# A minibinder against an actinomycete RNA-binding protein

A phenylalanine on a loop of the target, an RNA-binding protein from Actinomycetes, lies between the strands and second helix of a 67-residue minibinder. Elsewhere in the site are a tryptophan, several arginines and a polar stretch of sheet.

Target sequence: MNDYSWPAHGDRLAERAAQCWPDTLSTLPIGSRVTGEVIGRRRFGVFVRINEAPGAMGLAELTSMPRDATLPAVGTAVQGTVIEHAAHNHQVRLRLLPR

Starting binder: MSLYERIIEEVKKKYNVPKDKKMEVIGVDYAGIGKVDVVVKTEEGREFYVLPVEEMEEIVDKYLASQ

Folding the sequences together gives this model.
């Protein structure tokens, strides 16, 4: 069974992502490699706590998964690259690397 | 039909956007509990359309069923 959930305390995480946004932009330039943990999972993608910038909210969309990969479960350690800074919602879009 | 093309069709339907308006999905963002923003590139710049998460997930389910 694959459970879907928002990240725990999602509203607080989003507020923190907004507060940390300038630091996130400087720490996580587009193209940088990151490690993290899946903290939320919806059908459109997974939310990731990024070890290199713990105040940021990472999002890896379903379309940014490796070919034939399923969305990883909450708690899964992941690696990815930063592909975009979504400034209007203060989110870091990631493409996840294969395991 | 790609997932993003399906999303554009549903956004146009929900918001009564003309069928011939050029729109391309850039991504889908968290927009608060139960909501997502569809980020769209148009000739006029970036536009944002909110969808309930349930509607987005129906679109994804239909896309996957069509593969």
């Amino acid at each position: 069974m694959n459970d879907y959930s928002w990240p725990a305390h999602g509203d607080r995480l989003a507020e923190r992502a907004a507060q940390c946004w300038p630091d996130t932009l400087s720490t996580l330039p587009i193209g940088s490699r990151v490690t993290g943990e899946v903290i939320g999972r919806r059908r459109f993608g997974v939310f990731v706590r990024i070890n290199e910038a713990p105040g940021a909210m990472g999002l890896a969309e379903l379309t940014s998964m490796p070919r034939d990969a399923t969305l990883p479960a909450v708690g899964t350690a992941v690696q990815g690259t930063v592909i975009e800074h979504a400034a209007h919602n203060h989110q870091v879009r990631l493409r996840l690397l294969p395991r | 039909m790609s997932l993003y093309e399906r999303i554009i069709e549903e956004v146009k339907k929900k918001y009564n956007v003309p069928k011939d308006k050029k729109m391309e999905v850039i991504g889908v963002d968290y927009a608060g509990i139960g909501k997502v923003d569809v980020v769209v590139k148009t000739e006029e710049g970036r536009e944002f359309y909110v969808l309930p998460v349930e509607e987005m997930e129906e679109i994804v389910d239909k896309y996957l069923a069509s593969q």

That phenylalanine is target F44, and binder V28, V36, V53, M56 and V60 gather around it. Each step changes the parent, meaning the best design so far. All structures and binding outcomes here are computed, and none has been measured.

## The first strand and the flanking helices

Under V28L, predicted affinity for the target goes up sharply. The valine, on the binder's first strand, already rests on target F44 and hydrogen bonds through its backbone to target E61. Leucine keeps both contacts, packs against E61 as well, and adds a backbone bond to target R93. Next door, binder D29 picks up target Q91. The extra carbon probably fills the space better and helps seat the strand. V28L is carried forward.

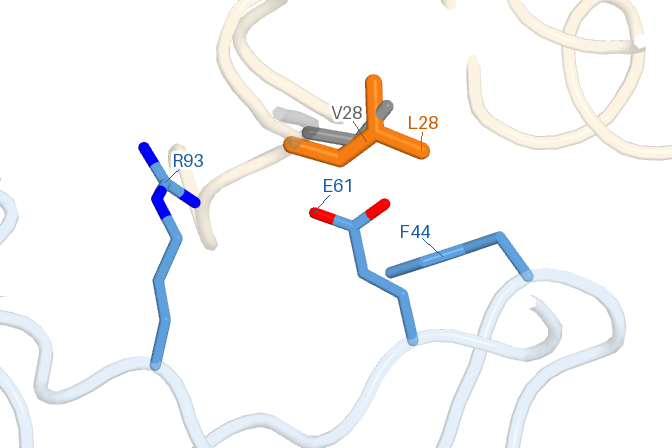
V28L with target F44, E61 and R93; the old side chain is gray, the new one orange and the target's residues blue. The close-ups each come from a single predicted structure, whose polar contacts are dashed; the discussion ignores those that don't recur across predictions.

By the model's reckoning, G27F+V60L is a far weaker binder than the parent. Binder G27 only grazes target E61 and R93, while V60, on the second helix, lies against target R43 and F44. The variant cannot be placed reliably on the target. Both changes add bulk, so crowding is plausible, but either could be responsible.

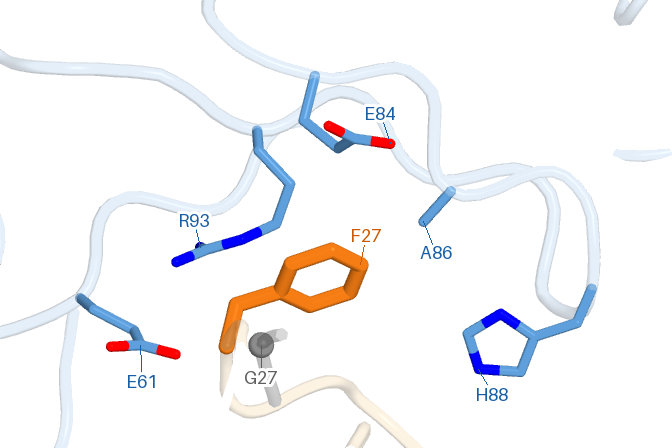
G27F with target E61, E84, A86, H88 and R93.

For L3F+I26L, the computed effect on binding is favorable. On the first helix, phenylalanine takes over leucine's contact with target T63. Binder residue 26 stays marginal, brushing target R93 and no longer E84. Elsewhere, binder Y4 now packs against target E61, and binder Y63 against target L62 and T63. Closer seating of the helices may explain the gain, though neither change can be credited alone. Both join the parent.

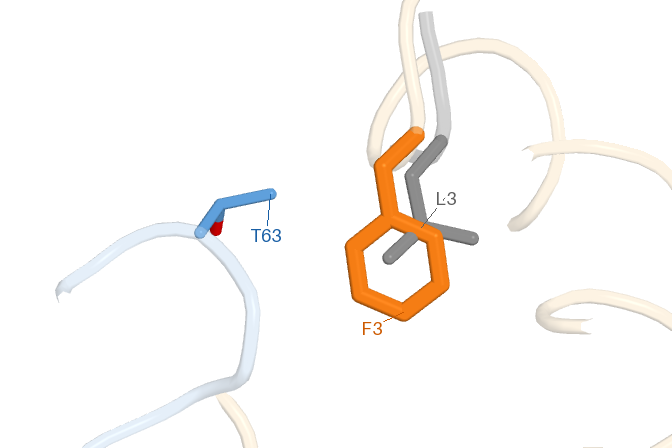
L3F with target T63.

Against this parent, Y63L is predicted to make a much poorer binder. The tyrosine, late in the second helix, covers target L62 and T63, whereas leucine finds no lasting contact. Binder L28 also loses its backbone bonds to target Q91 and R93, although binder D37 gains a hydrogen bond to target H88. The ring's reach seems to matter, perhaps in steadying the strand too.

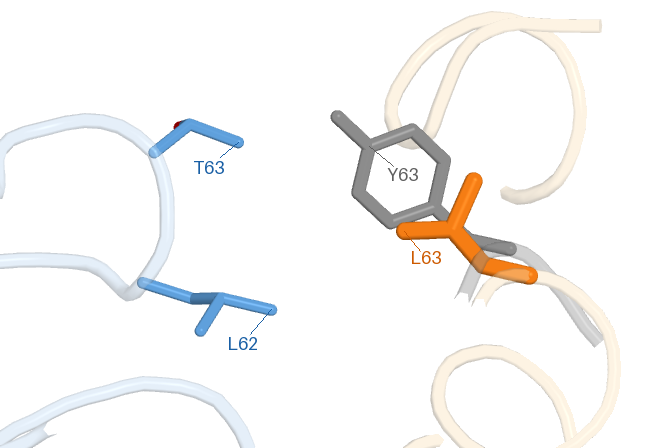
Y63L with target L62 and T63.

## The tyrosine pocket and the adjoining loop

With Y30F+K35R, modelled affinity falls steeply. Binder Y30, on the first strand, sits among target W6, G10, D11, A14, F47 and M57, hydrogen bonding to the side chain and backbone of D11. Binder K35, on the second strand, just brushes target W6. No dependable complex emerges for the variant. I suspect the missing hydroxyl, since phenylalanine offers D11 no polar partner, but this step does not separate the changes.

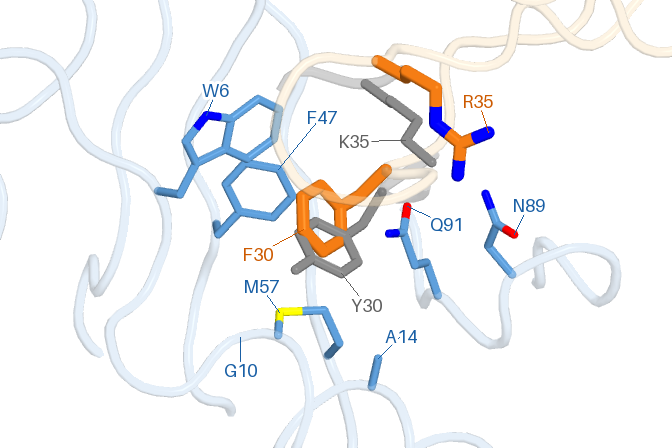
Y30F+K35R with target W6, G10, A14, F47, M57, N89 and Q91.

The model rates I33F a far weaker binder than the parent. Isoleucine, in the loop after the binder's first strand, leans on target W6; with phenylalanine, the binding arrangement becomes uncertain. An aromatic ring can pair well with tryptophan, but it needs room and a suitable angle, which this loop may not provide.

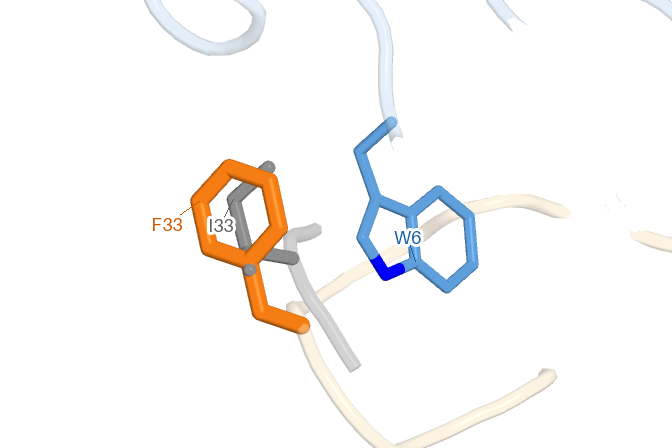
I33F with target W6.

## Around target E61

The prediction for L28Y is strongly unfavorable. Like leucine, tyrosine packs against target F44 and E61, and it also reaches target L59 and hydrogen bonds to the backbones of target F44 and L62. New contacts appear elsewhere too. However, binder residues 28 and 29 lose their hydrogen bonds to target Q91, and binder I33 comes off target W6. The larger ring may win its contacts by displacing its neighbors.

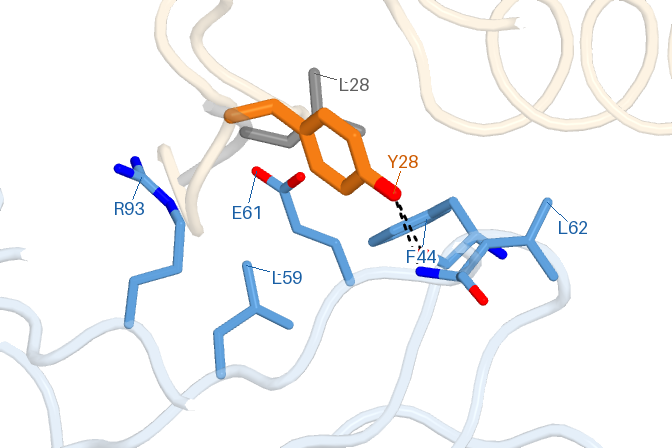
L28Y with target F44, L59, E61, L62 and R93.

Y4P+I33T is expected to leave binding much poorer than the parent's. Binder Y4 packs against and hydrogen bonds to target E61; proline does neither and may disturb the first helix. Threonine at 33 gives up target W6 and only skims target D11. Binder D29 also loses its hydrogen bond to target N89, and binder Y63 leaves target T63. Each change removes packing, so the blame cannot be assigned.

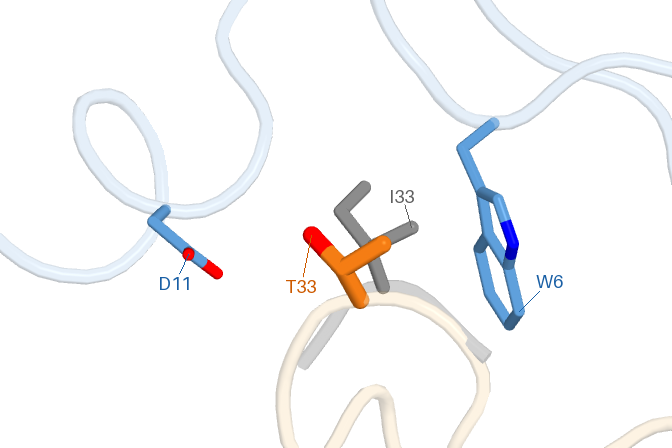
I33T with target W6 and D11.

Under L28N, predicted affinity drops a long way. Leucine lies against target F44 and E61, while the asparagine variant has no convincing placement. The side chains are similar in size, which points to polarity: an amide is costly to strip of water, and a phenyl ring offers little in return.

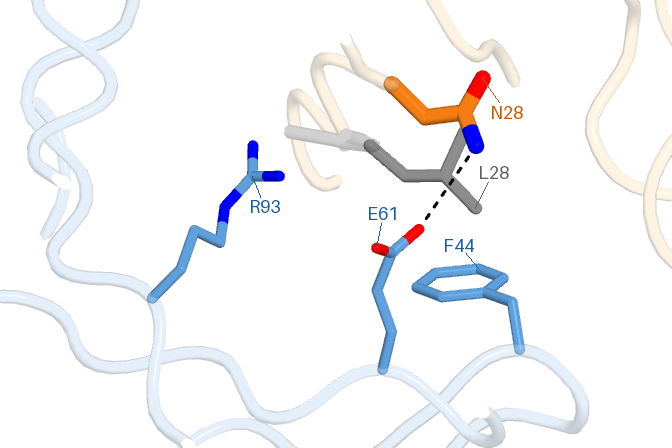
L28N with target F44, E61 and R93.

L28S, as modelled, binds far more weakly than the parent. Serine keeps the backbone bond to target E61 and adds a side-chain one, but loses leucine's packing and the backbone bonds to target Q91 and R93. Binder D29 also loses its hydrogen bonds to target N89 and Q91. New polar contacts form elsewhere, yet they apparently cannot replace a well-fitted hydrophobic side chain on target F44.

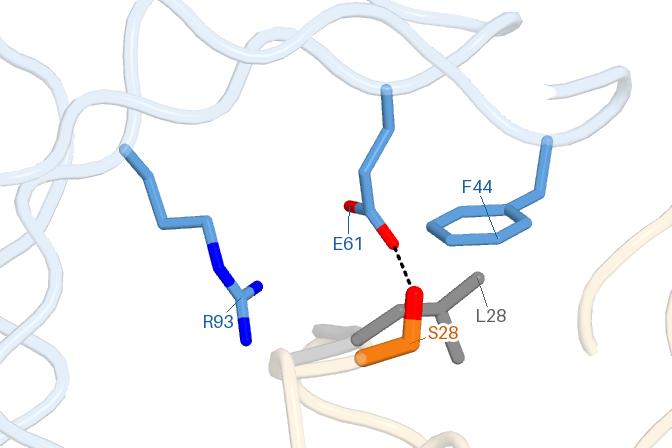
L28S with target F44, E61 and R93.

## The loop against target W6

For I33V, the computed call is neutral. Valine touches target W6 as isoleucine does, although binder Y63 slips off target T63. Both side chains are nonpolar and branched at the beta carbon, and isoleucine's extra carbon appears dispensable. The parent keeps I33.

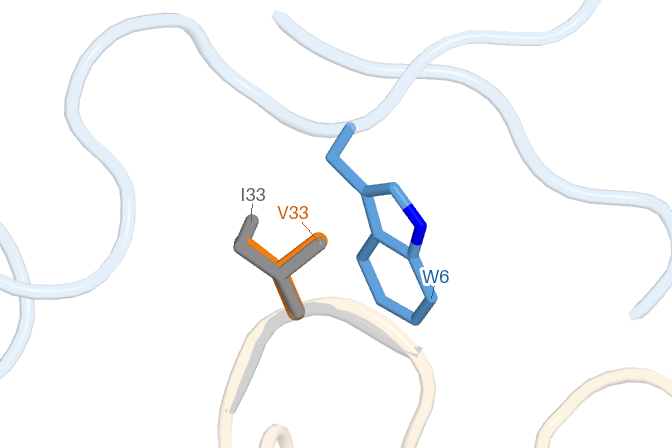
I33V with target W6.

L26D+I33Y is predicted to give a much poorer binder. In the parent, L26 lightly touches target R93 and I33 rests on target W6; the variant yields no trustworthy complex. Tyrosine recalls the trouble with phenylalanine at 33, but aspartate is a poor strand former and could also unsettle the binder, even with an arginine nearby.

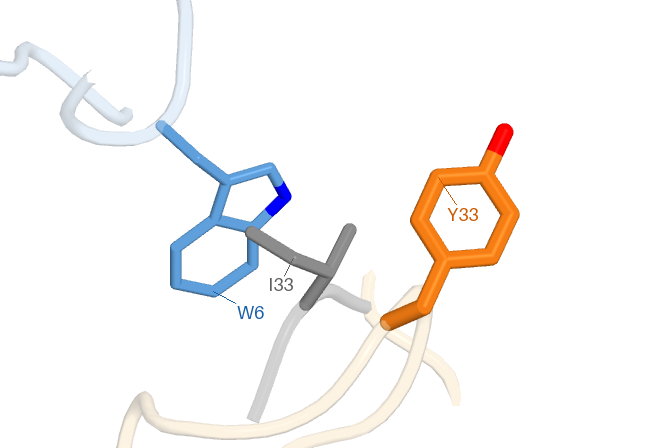
I33Y with target W6.

With G34K, computed affinity goes down sharply. This binder loop glycine makes only glancing contact with target W6, so its contacts do not explain why the variant lacks a reliable bound structure. The loop may need backbone angles that favor glycine, or may have no room for a long, charged side chain.

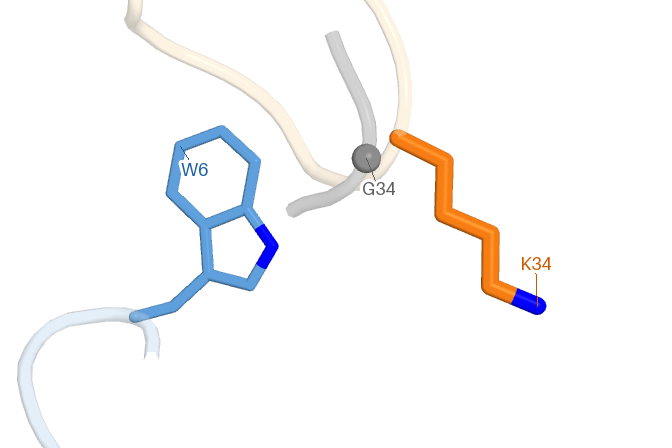
G34K with target W6.

## The acidic side chains and the second helix

By the model's estimate, D37S+E57Y binds far more weakly than the parent. Binder D37, on the second strand, hydrogen bonds to target N89, and E57, on the second helix, forms salt bridges with target R42 and R43. The variant's position on the target is unresolved. Removing an acid from beside the arginines is a likely cost, but shortening residue 37 may contribute.

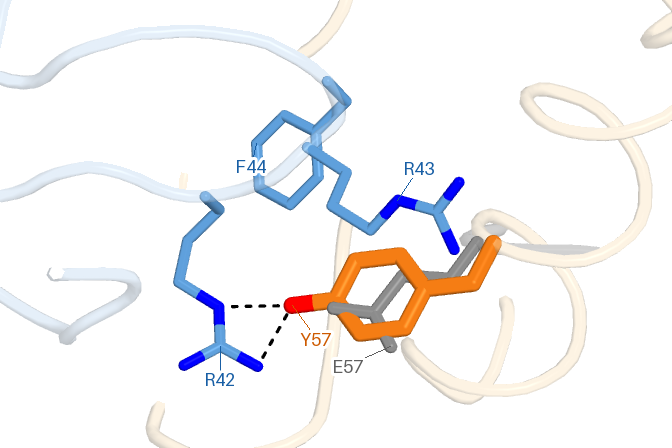
E57Y with target R42, R43 and F44.

The predicted effect of D29S+E44D is unfavorable. Binder D29 forms a salt bridge with target R93 and hydrogen bonds to target N89 and Q91. Serine retains the N89 bond and touches Q91, but loses the salt bridge. Nearby bonds rearrange, with binder L28 releasing target Q91 and R93 and binder L26 picking up R93. Binder residue 44, in a loop, has no persistent target contact either way, so D29S is the likelier cause, though it is not tested alone.

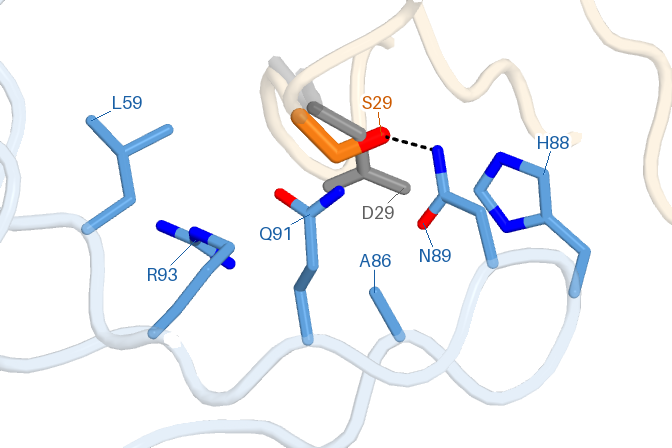
D29S with target L59, A86, H88, N89, Q91 and R93.

Against the parent, V60F is expected to weaken binding greatly. Valine fits against target R43, F44 and L62, whereas the phenylalanine variant cannot be positioned with confidence. The ring is probably too large for the space under the helix. That would also fit the earlier step containing V60L.

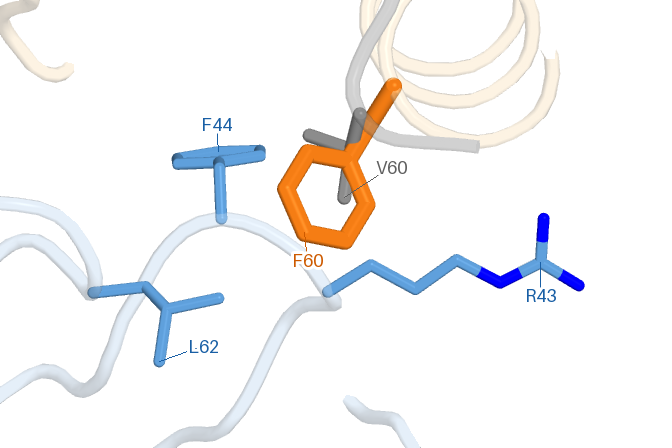
V60F with target R43, F44 and L62.

Under I33V+E57D, predicted affinity holds steady. Valine again maintains contact with target W6, and aspartate preserves glutamate's salt bridges with target R42 and R43 and its packing on R43. Charge seems to count for more than length at binder position 57. Neither change is carried forward.

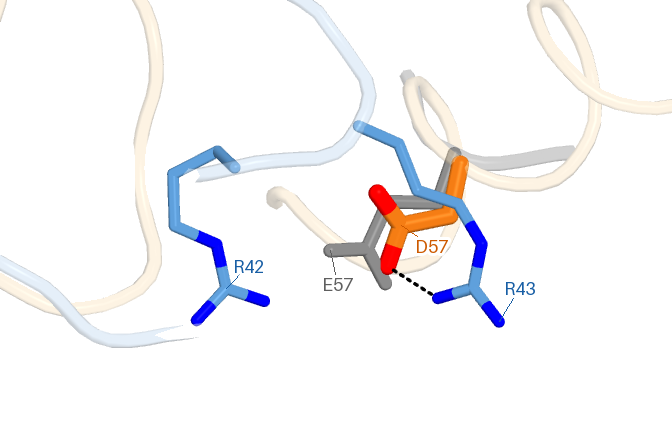
E57D with target R42 and R43.

## The strand beside target W6 and D11

The model makes G32P a far weaker binder than the parent. Binder G32, where the first strand meets the loop, scarcely contacts target W6 and D11, and the proline variant has no credible bound arrangement. Proline restricts the backbone and removes its amide hydrogen, which could disturb the path between binder Y30 and I33.

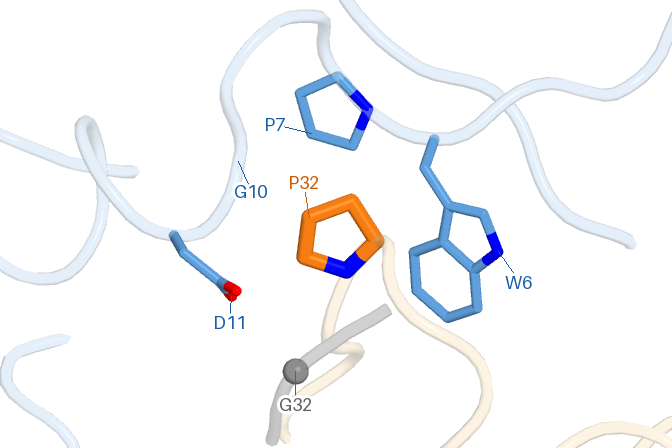
G32P laid onto the parent's pose, with target W6, P7, G10 and D11.

## The whole interface

The best design carries L3F+I26L+V28L and is predicted to bind far better than the start, with a confidently modelled interface.

Final binder: MSFYERIIEEVKKKYNVPKDKKMEVLGLDYAGIGKVDVVVKTEEGREFYVLPVEEMEEIVDKYLASQ

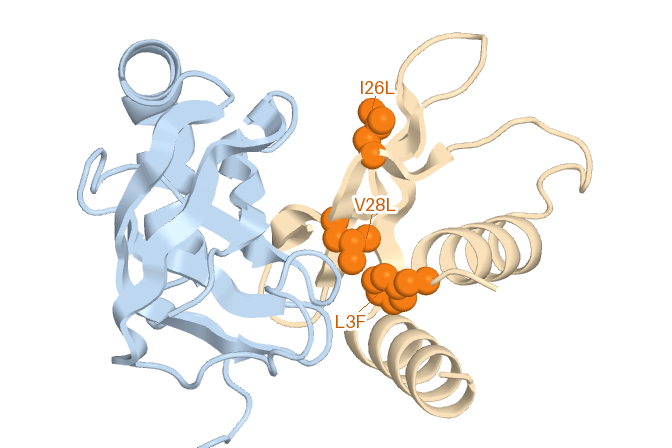
The final complex, with the target pale blue, the binder pale orange and the side chains that differ from the start as orange spheres.

The predictions favor a binder whose first strand hydrogen bonds to target E61, Q91 and R93 while placing a medium-sized hydrophobic side chain on target F44. At binder position 28, leucine does much better than valine, tyrosine, asparagine or serine. Beside it, the models favor aspartate at 29 facing target R93 and tyrosine at 30 reaching target D11, though both preferences rest on paired changes.

Around this strand, the predictions favor isoleucine or valine at binder position 33 against target W6, a compact valine at 60, and tyrosine at 63 over target L62 and T63. Either acid appears to serve at binder position 57, opposite target R42 and R43. Binder F3 and L26 are favored as a pair, and Y4 supplies a further contact with target E61.

The changes to avoid, by these predictions, are aromatic rings at binder positions 28, 33 and 60, small polar residues at 28, leucine at 63, and proline or lysine in place of the glycines at 32 and 34 respectively.